# A nanobody against an actinomycete 2-iminobutanoate/2-iminopropanoate deaminase

The surface covered by this nanobody, on the 2-iminobutanoate/2-iminopropanoate deaminase of Actinomycetes, was mostly helical, with loops at its margin. Its leucine, alanine and valine side chains lay among polar and charged ones, many of them acidic.

Target sequence: MAISGQIGLLDGRLVDGGAAEQTEQALANLLSVLDASGLTTFDVVKVNIYLTTMGDYTAFNERYNAVFGTEPPARTCVAVHELPFGALVELEAWARRR

Starting nanobody (VHH): EVQLVESGGGVVQPGGSLRLSCAASGFTFSIALMSWVRQAPGKGPEWVSSIFGRGIVHLYADSVKGRFTISRDNSKNTLYLQMNSLRPEDTALYYCAKENALFSPGGYSSQGTLVTVSS

Computed backbone of the complex, before any changes:
């Protein structure tokens, strides 16, 4: 199952703050999509991460590892010029179906 | 060594309330994603709720939204679950977990706390 890219939107708006806050919200949005499909983080096999600067990598990675630190999926992290809504971080995931 | 000790379970009637607690030690609690997971008799583990380290971002399984509230007190290294409007299907052994994983090699609950909802 391919999971659409998640950014730190809550109620149609980017959450206040920087990469730390947006990463937490983007992860929460991803977890909500997994739950709606009857899946957990254990079912995730790949995550693609898009940051607008690698200067945000540490803030991103600390929060990411709080979710995926145990038995992590394959991961790619790259810097991009821009993301939708001016987001600082986007997560795209693939999960195995049950 | 990571230790998680759950408490606050009991027997309540449908529509009742309980507050679960989880005392944590052996890791930096304030940055950890903490979760509640439950296991009903004869069923596999079910994720219930998670809360990020700052205590602001949280999420819930659809089955408990609007009825359960997750919170944390980082000064006491304690995770909470306020359960309201309890239903018989909420009957389960409740565990707290470090990270959102059904199995936790780097952190786990040892016992859980039993919640029984019955008349």
């Amino acid at each position: 199952m391919a999971i659409s890219g998640q950014i730190g939107l809550l109620d149609g708006r980017l959450v206040d703050g920087g990469a730390a806050e947006q990463t937490e919200q983007a992860l929460a949005n991803l977890l909500s999509v997994l739950d709606a499909s009857g899946l957990t983080t254990f079912d995730v096999v790949k995550v693609n991460i898009y940051l607008t600067t690698m200067g945000d990598y540490t803030a991103f990675n600390e929060r990411y590892n709080a979710v995926f630190g145990t038995e992590p999926p394959a991961r790619t992290c790259v810097a991009v010029h821009e993301l939708p809504f001016g987001a600082l971080v986007e997560l795209e995931a693939w999960a195995r179906r049950r | 060594e990571v230790q998680l000790v759950e408490s606050g379970g009991g027997v309540v009637q449908p529509g009742g309330s309980l507050r679960l607690s989880c005392a944590a030690s052996g890791f930096t609690f304030s940055i950890a994603l903490m979760s509640w997971v439950r296991q009903a008799p004869g069923k596999g583990p079910e994720w219930v709720s998670s809360i990020f380290g700052r205590g602001i971002v949280h999420l819930y399984a659809d089955s408990v939204k609007g009825r359960f509230t997750i919170s944390r007190d980082n000064s006491k290294n304690t995770l909470y679950l306020q359960m309201n409007s309890l239903r018989p299907e909420d009957t389960a052994l409740y565990y707290c977990a470090k990270e959102n994983a059904l199995f936790s090699p780097g952190g786990y609950s040892s016992q859980g706390t039993l919640v029984t909802v019955s008349s």

All structures and effects described here were computed from a structural model and remain unverified by experiment. Residues are numbered sequentially along each chain, not by an antibody scheme.

At the outset, the binder's Leu33 in CDR1, Phe52, Arg54 and Val57 in CDR2, and framework residues Trp47 and Leu59 rested against the target's helices. Each mutant was made from the current lead, the best design up to that point, and compared with it.

## Mutant 1: F52I

With F52I applied, binding to the target was predicted to be reduced. The binder's Phe52 had lain against the target's Glu24, Leu27, Ala28 and Val67, whereas the isoleucine mutant could not be placed reliably. A smaller, branched side chain probably could not span that patch. Phe52 was kept.

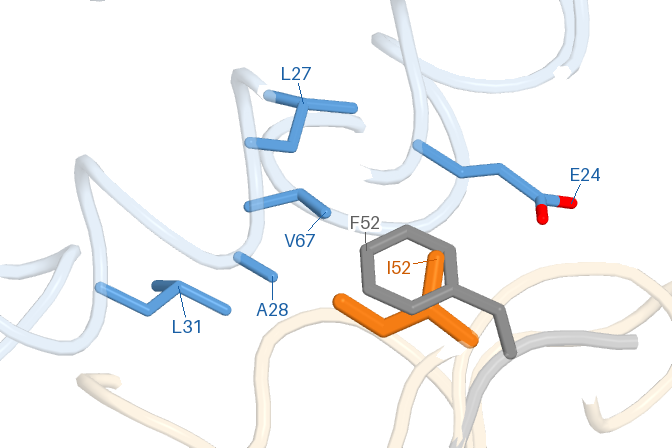
F52I laid onto the earlier pose, with the old side chain gray, the new one orange, and target residues Glu24, Leu27, Ala28, Leu31 and Val67 blue. The close-ups each come from a single predicted structure, whose polar contacts are dashed; the discussion ignores those that don't recur across predictions.

## Mutant 2: L59W

For L59W, computed binding was higher, and the mutant became the current lead. Both side chains touched the target's Ala28 and Leu31, although the binder's Phe52 now lost contact with Ala28. The broad indole presumably covered this nonpolar stretch of helix more fully than leucine.

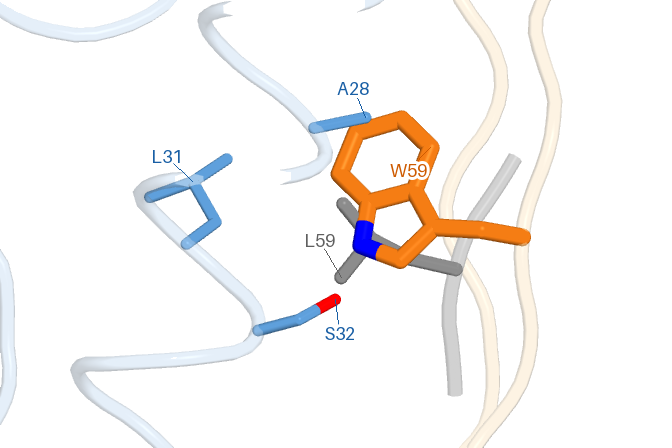
L59W beside target residues Ala28, Leu31 and Ser32.

## Mutant 3: V57D and F103Y

Binding with V57D and F103Y was predicted to worsen sharply, and neither was retained. Val57 had touched the target's Glu24, and Phe103 in CDR3 the target's Phe42; the mutant had no dependable binding mode. Repulsion between the new aspartate and Glu24 was a plausible cause, but the two replacements were not separated.

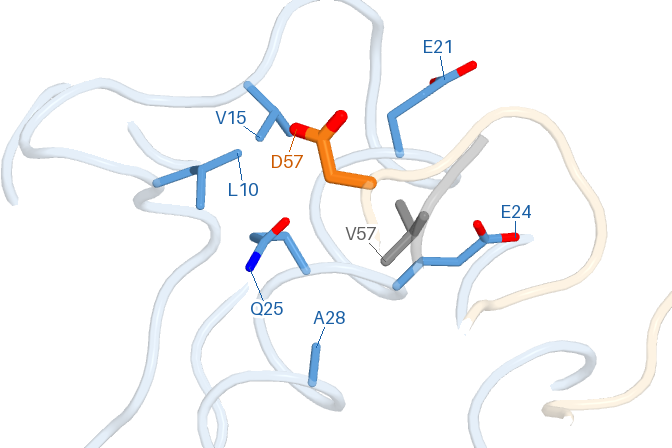
V57D with nearby target residues, including Glu21, Glu24, Gln25 and Ala28.

## Mutant 4: F52L

With F52L applied, modelled binding was greatly reduced. The ring had contacted the target's Glu24, Leu27 and Val67, and without it the nanobody's placement became uncertain. Hydrophobicity alone seemed insufficient here, pointing to a need for the flat aromatic face. The current lead stood.

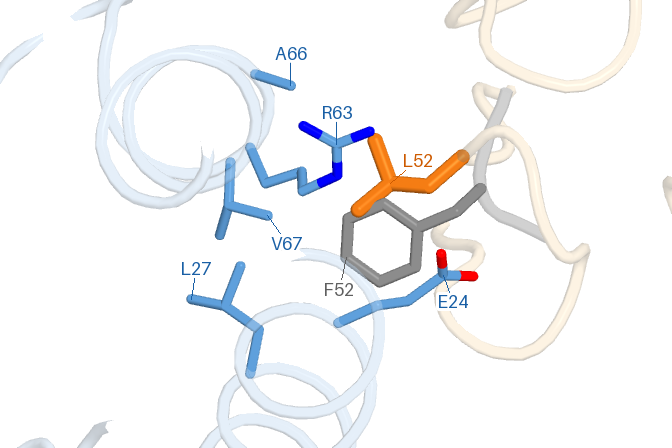
F52L among target residues Glu24, Leu27, Arg63, Ala66 and Val67.

## Mutant 5: V57T and P105R

For V57T with P105R, predicted binding was higher, and both were carried forward. Thr57 preserved valine's packing against the target's Glu24 and added a hydrogen bond to it. In CDR3, Pro105 had rested on the target's Phe42, which Arg105 only grazed. The new hydroxyl offered the readier explanation, though this pair alone could not assign credit.

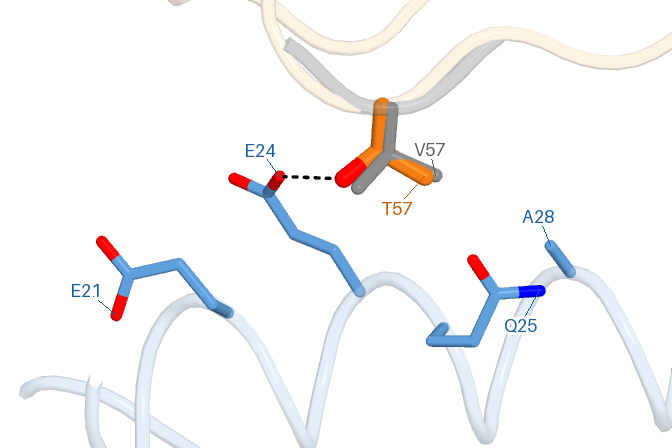
V57T beside target residues Glu21, Glu24, Gln25 and Ala28.

## Mutant 6: W59L

Binding with W59L worsened greatly in the model, so Trp59 stayed. Leucine still met the target's Ala28 and Leu31, but its neighbours shifted. The binder's Phe52 exchanged the target's Arg63 for Ala28, while Trp47 and Thr57 picked up the target's Asp35 and Gln25, respectively. These added contacts apparently did not make up for the indole.

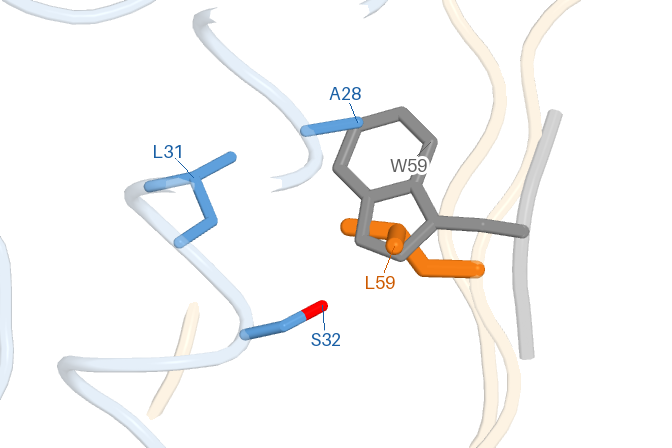
W59L beside target residues Ala28, Leu31 and Ser32.

## Mutant 7: F52R

With F52R applied, binding was expected to be much weaker, and the replacement was dropped. Phenylalanine had packed against the target's Glu24, Leu27, Arg63 and Val67; arginine gave no trustworthy arrangement. Although Glu24 offered an opposite charge, a cation probably suited neither the nonpolar residues nor Arg63.

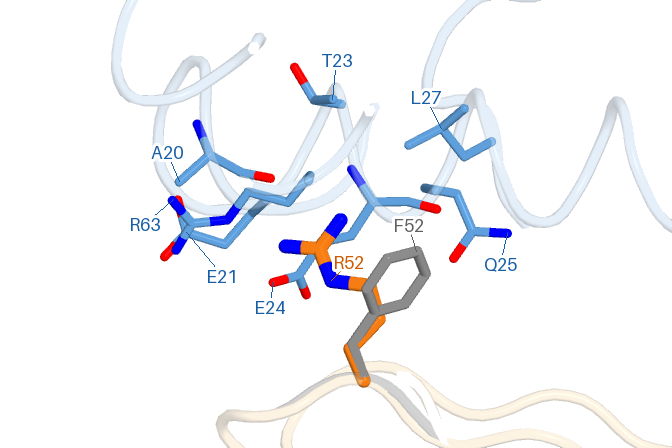
F52R laid onto the earlier pose, with target residues including Glu21, Glu24, Leu27 and Arg63.

## Mutant 8: A101F

For A101F, computed binding was about steady. Ala101 in CDR3 had no consistent partner, whereas phenylalanine reached the target's Leu31. Meanwhile the binder's Phe103 lost its packing on the target's Thr40, so gain and loss may have cancelled. The current lead kept Ala101.

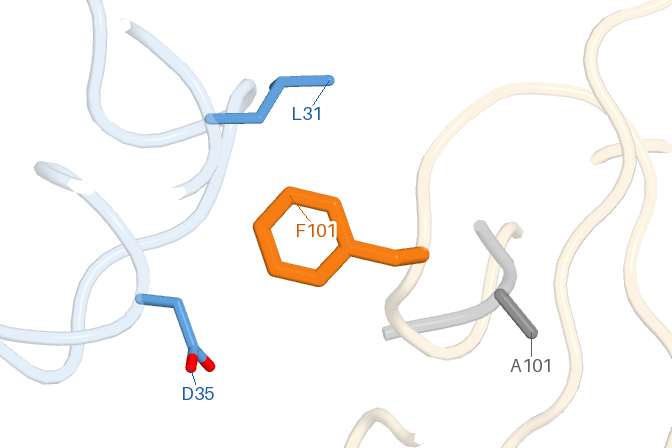
A101F near target residues Leu31 and Asp35, with the old binder laid onto the new pose.

## Mutant 9: F103I

Binding with F103I was predicted to hold. Phe103 had touched the target's Thr40 and made a backbone hydrogen bond to Thr41, while isoleucine made no lasting contact. Those interactions therefore seemed to contribute little. With nothing gained, Phe103 remained.

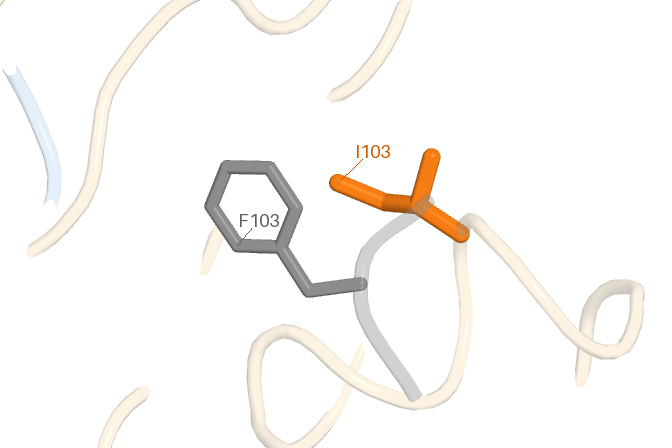
F103I with the old binder laid onto the new pose and no target residue close enough to draw.

## Mutant 10: L33F

With L33F applied, predicted binding was reduced. Leu33 had touched the target's Ala66, and phenylalanine reached Leu31 and Val67 as well. The contacts did not explain the decline, although crowding by the larger ring was possible. Leu33 was retained.

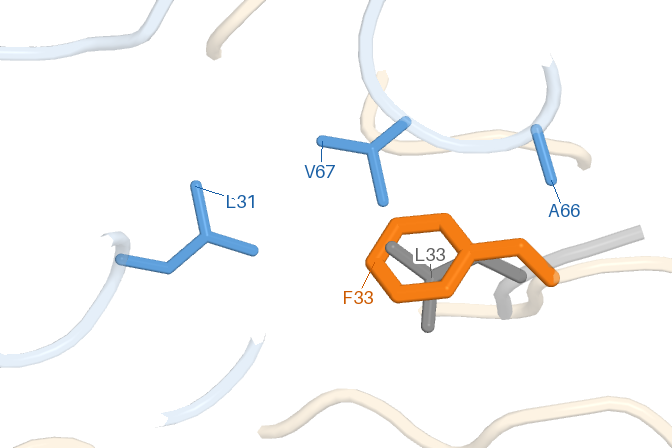
L33F beside target residues Leu31, Ala66 and Val67.

## Mutant 11: L102I

For L102I, modelled binding was essentially unchanged, and the current lead stood. Leu102 in CDR3 had only brushed the target's Thr40, and isoleucine found no regular partner, while the binder's Trp47 gained contact with the target's Asp35. So lightly engaged a side chain probably had little to lose.

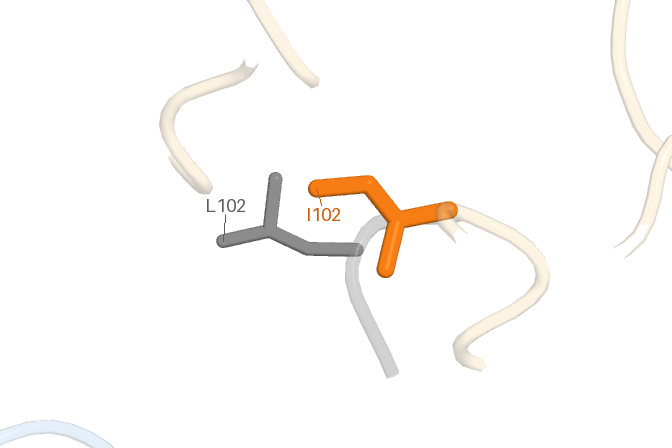
L102I, with no target residue near enough to be shown.

## Mutant 12: W59I

Binding with W59I was computed to worsen, and Trp59 was kept. Isoleucine still contacted the target's Ala28 and Leu31. The binder's Trp47 and Arg54 gained packing on the target's Asp35 and Glu21, respectively, but Phe52 lost the target's Arg63. Like leucine, isoleucine seemed too small to stand in for the indole.

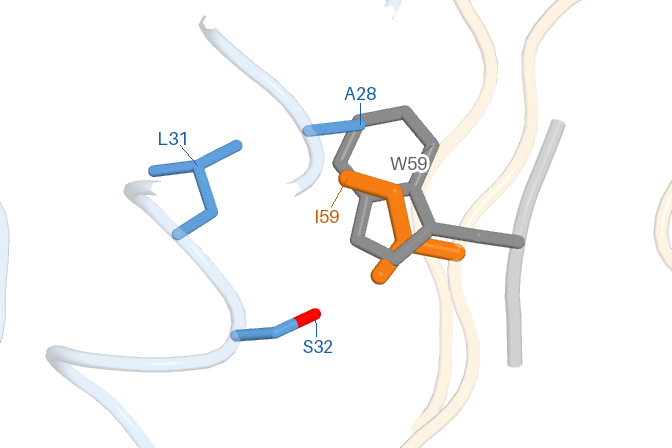
W59I beside target residues Ala28, Leu31 and Ser32.

## Mutant 13: R54S

With R54S applied, binding was predicted to be enhanced, and this mutant became the current lead. Arg54 had formed salt bridges with the target's Glu21 and Glu24, but had also lain near its Arg63. Serine simply hydrogen-bonded to Glu24. Relief of charge repulsion, and the lower cost of ordering a short side chain, may have outweighed the lost bridges.

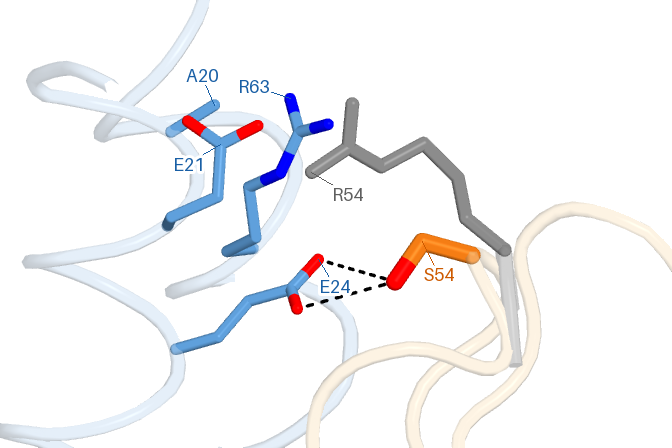
R54S among target residues Ala20, Glu21, Glu24 and Arg63.

## Mutant 14: W59L

For W59L, now alongside Ser54, predicted binding was lower. Leucine retained the target's Ala28 and Leu31, and the binder's Phe52 again traded Arg63 for Ala28. Trp47 reached the target's Asp35, and Ser54 added a backbone hydrogen bond to its Glu24, but neither appeared to offset the smaller side chain. Trp59 stayed.

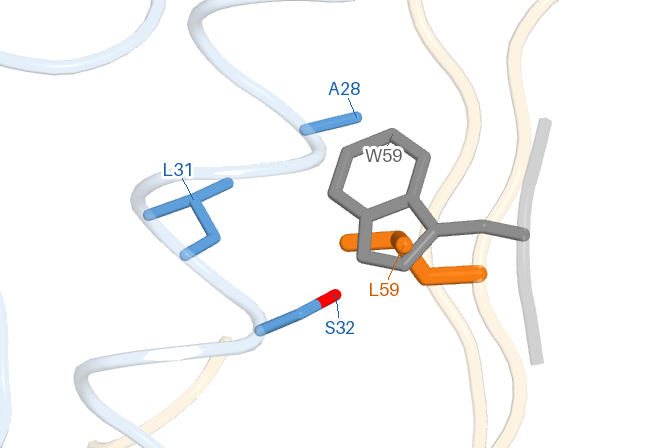
W59L with target residues Ala28, Leu31 and Ser32.

## Mutant 15: N100R

Binding with N100R improved in the model, and the replacement joined the current lead. Asn100 in CDR3 had made only glancing contact with the target's Leu31, whereas arginine formed a salt bridge with its Asp35. Length and charge probably both helped, and unlike the former Arg54, this arginine showed no close approach to a positive target residue.

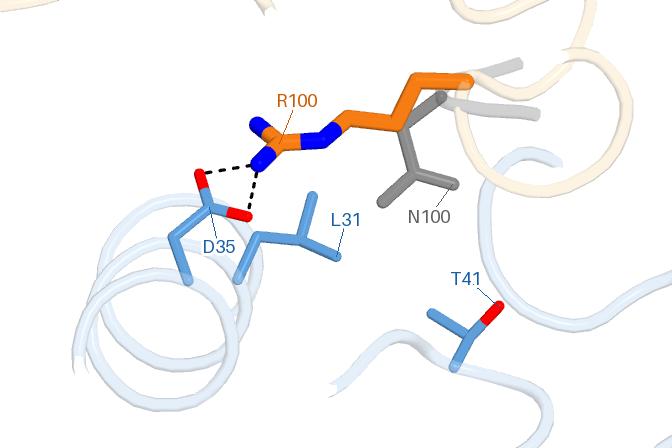
N100R beside target residues Leu31, Asp35 and Thr41.

## Mutant 16: T57V

With T57V applied, computed binding fell steeply, so Thr57 was kept. Valine packed against the target's Glu24 and Gln25 but could not hydrogen-bond to Glu24. Because the two side chains are nearly the same shape, this single reversal pointed to the hydroxyl and supported a role for V57T in the earlier paired gain.

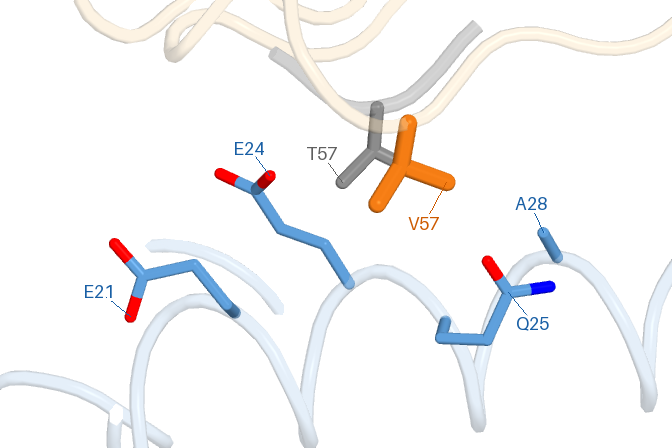
T57V beside target residues Glu21, Glu24, Gln25 and Ala28.

## Mutant 17: W59L

For W59L in the presence of Arg100, expected binding was lower, and the current lead stood. Contact with the target's Ala28 and Leu31 persisted, and the binder's Phe52 once more left Arg63 for Ala28. Ser54 gained a backbone hydrogen bond to the target's Glu24, and Thr57 touched its Gln25. The recurring shift suggested that tryptophan also influenced how CDR2 was seated.

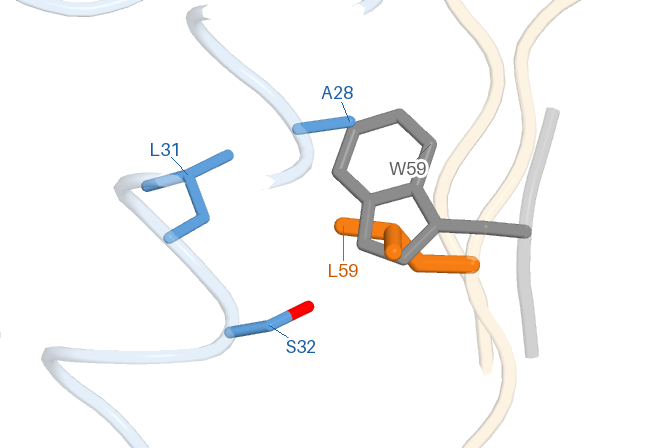
W59L next to target residues Ala28, Leu31 and Ser32.

## The final design

The best design was mutant 15, which carried R54S, V57T, L59W, N100R and P105R. It was predicted to bind far better than the starting nanobody, and its interface was modelled with confidence.

Final sequence: EVQLVESGGGVVQPGGSLRLSCAASGFTFSIALMSWVRQAPGKGPEWVSSIFGSGITHWYADSVKGRFTISRDNSKNTLYLQMNSLRPEDTALYYCAKERALFSRGGYSSQGTLVTVSS

In this complex CDR3 also reached the target's loops. The binder's Glu99 hydrogen-bonded to the target's Thr70, against which Leu102 packed. The binder's Ala101 and Arg105 lay on the target's Phe42, and Arg105 formed a salt bridge with the target's Glu71 while sitting close to its Arg96.

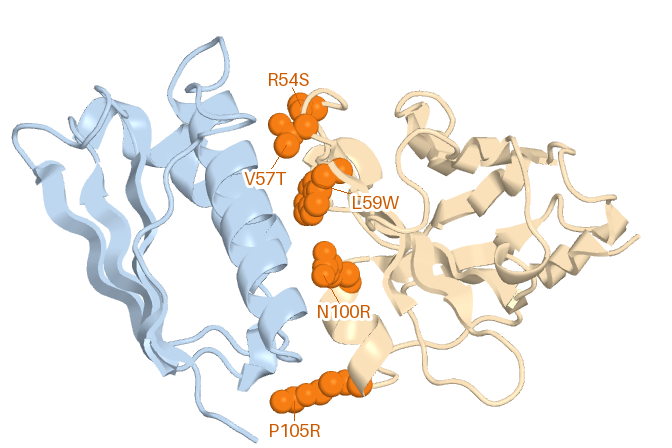
The whole final complex, with the target pale blue, the binder pale orange and side chains that differ from the start as orange spheres.

## What this target wants from a binder

The predictions favored two aromatic anchors on the binder: phenylalanine at 52, against the target's Glu24, Leu27, Arg63 and Val67, and tryptophan at 59, over its Ala28 and Leu31. Around these they favored small hydroxyl side chains, Ser54 and Thr57, hydrogen-bonded to the target's Glu24, and an arginine at 100 paired with its Asp35. Binder positions 101 to 103 tolerated the single hydrophobic replacements tried, and the contribution of Arg105 was never isolated.

The predictions disfavored aliphatic or positive side chains at binder position 52, smaller aliphatic ones at 59, phenylalanine at 33, and loss of the hydroxyl at 57, where an acid was also suspect. Despite the acidic surface, they preferred serine to arginine at 54, beside the target's Arg63.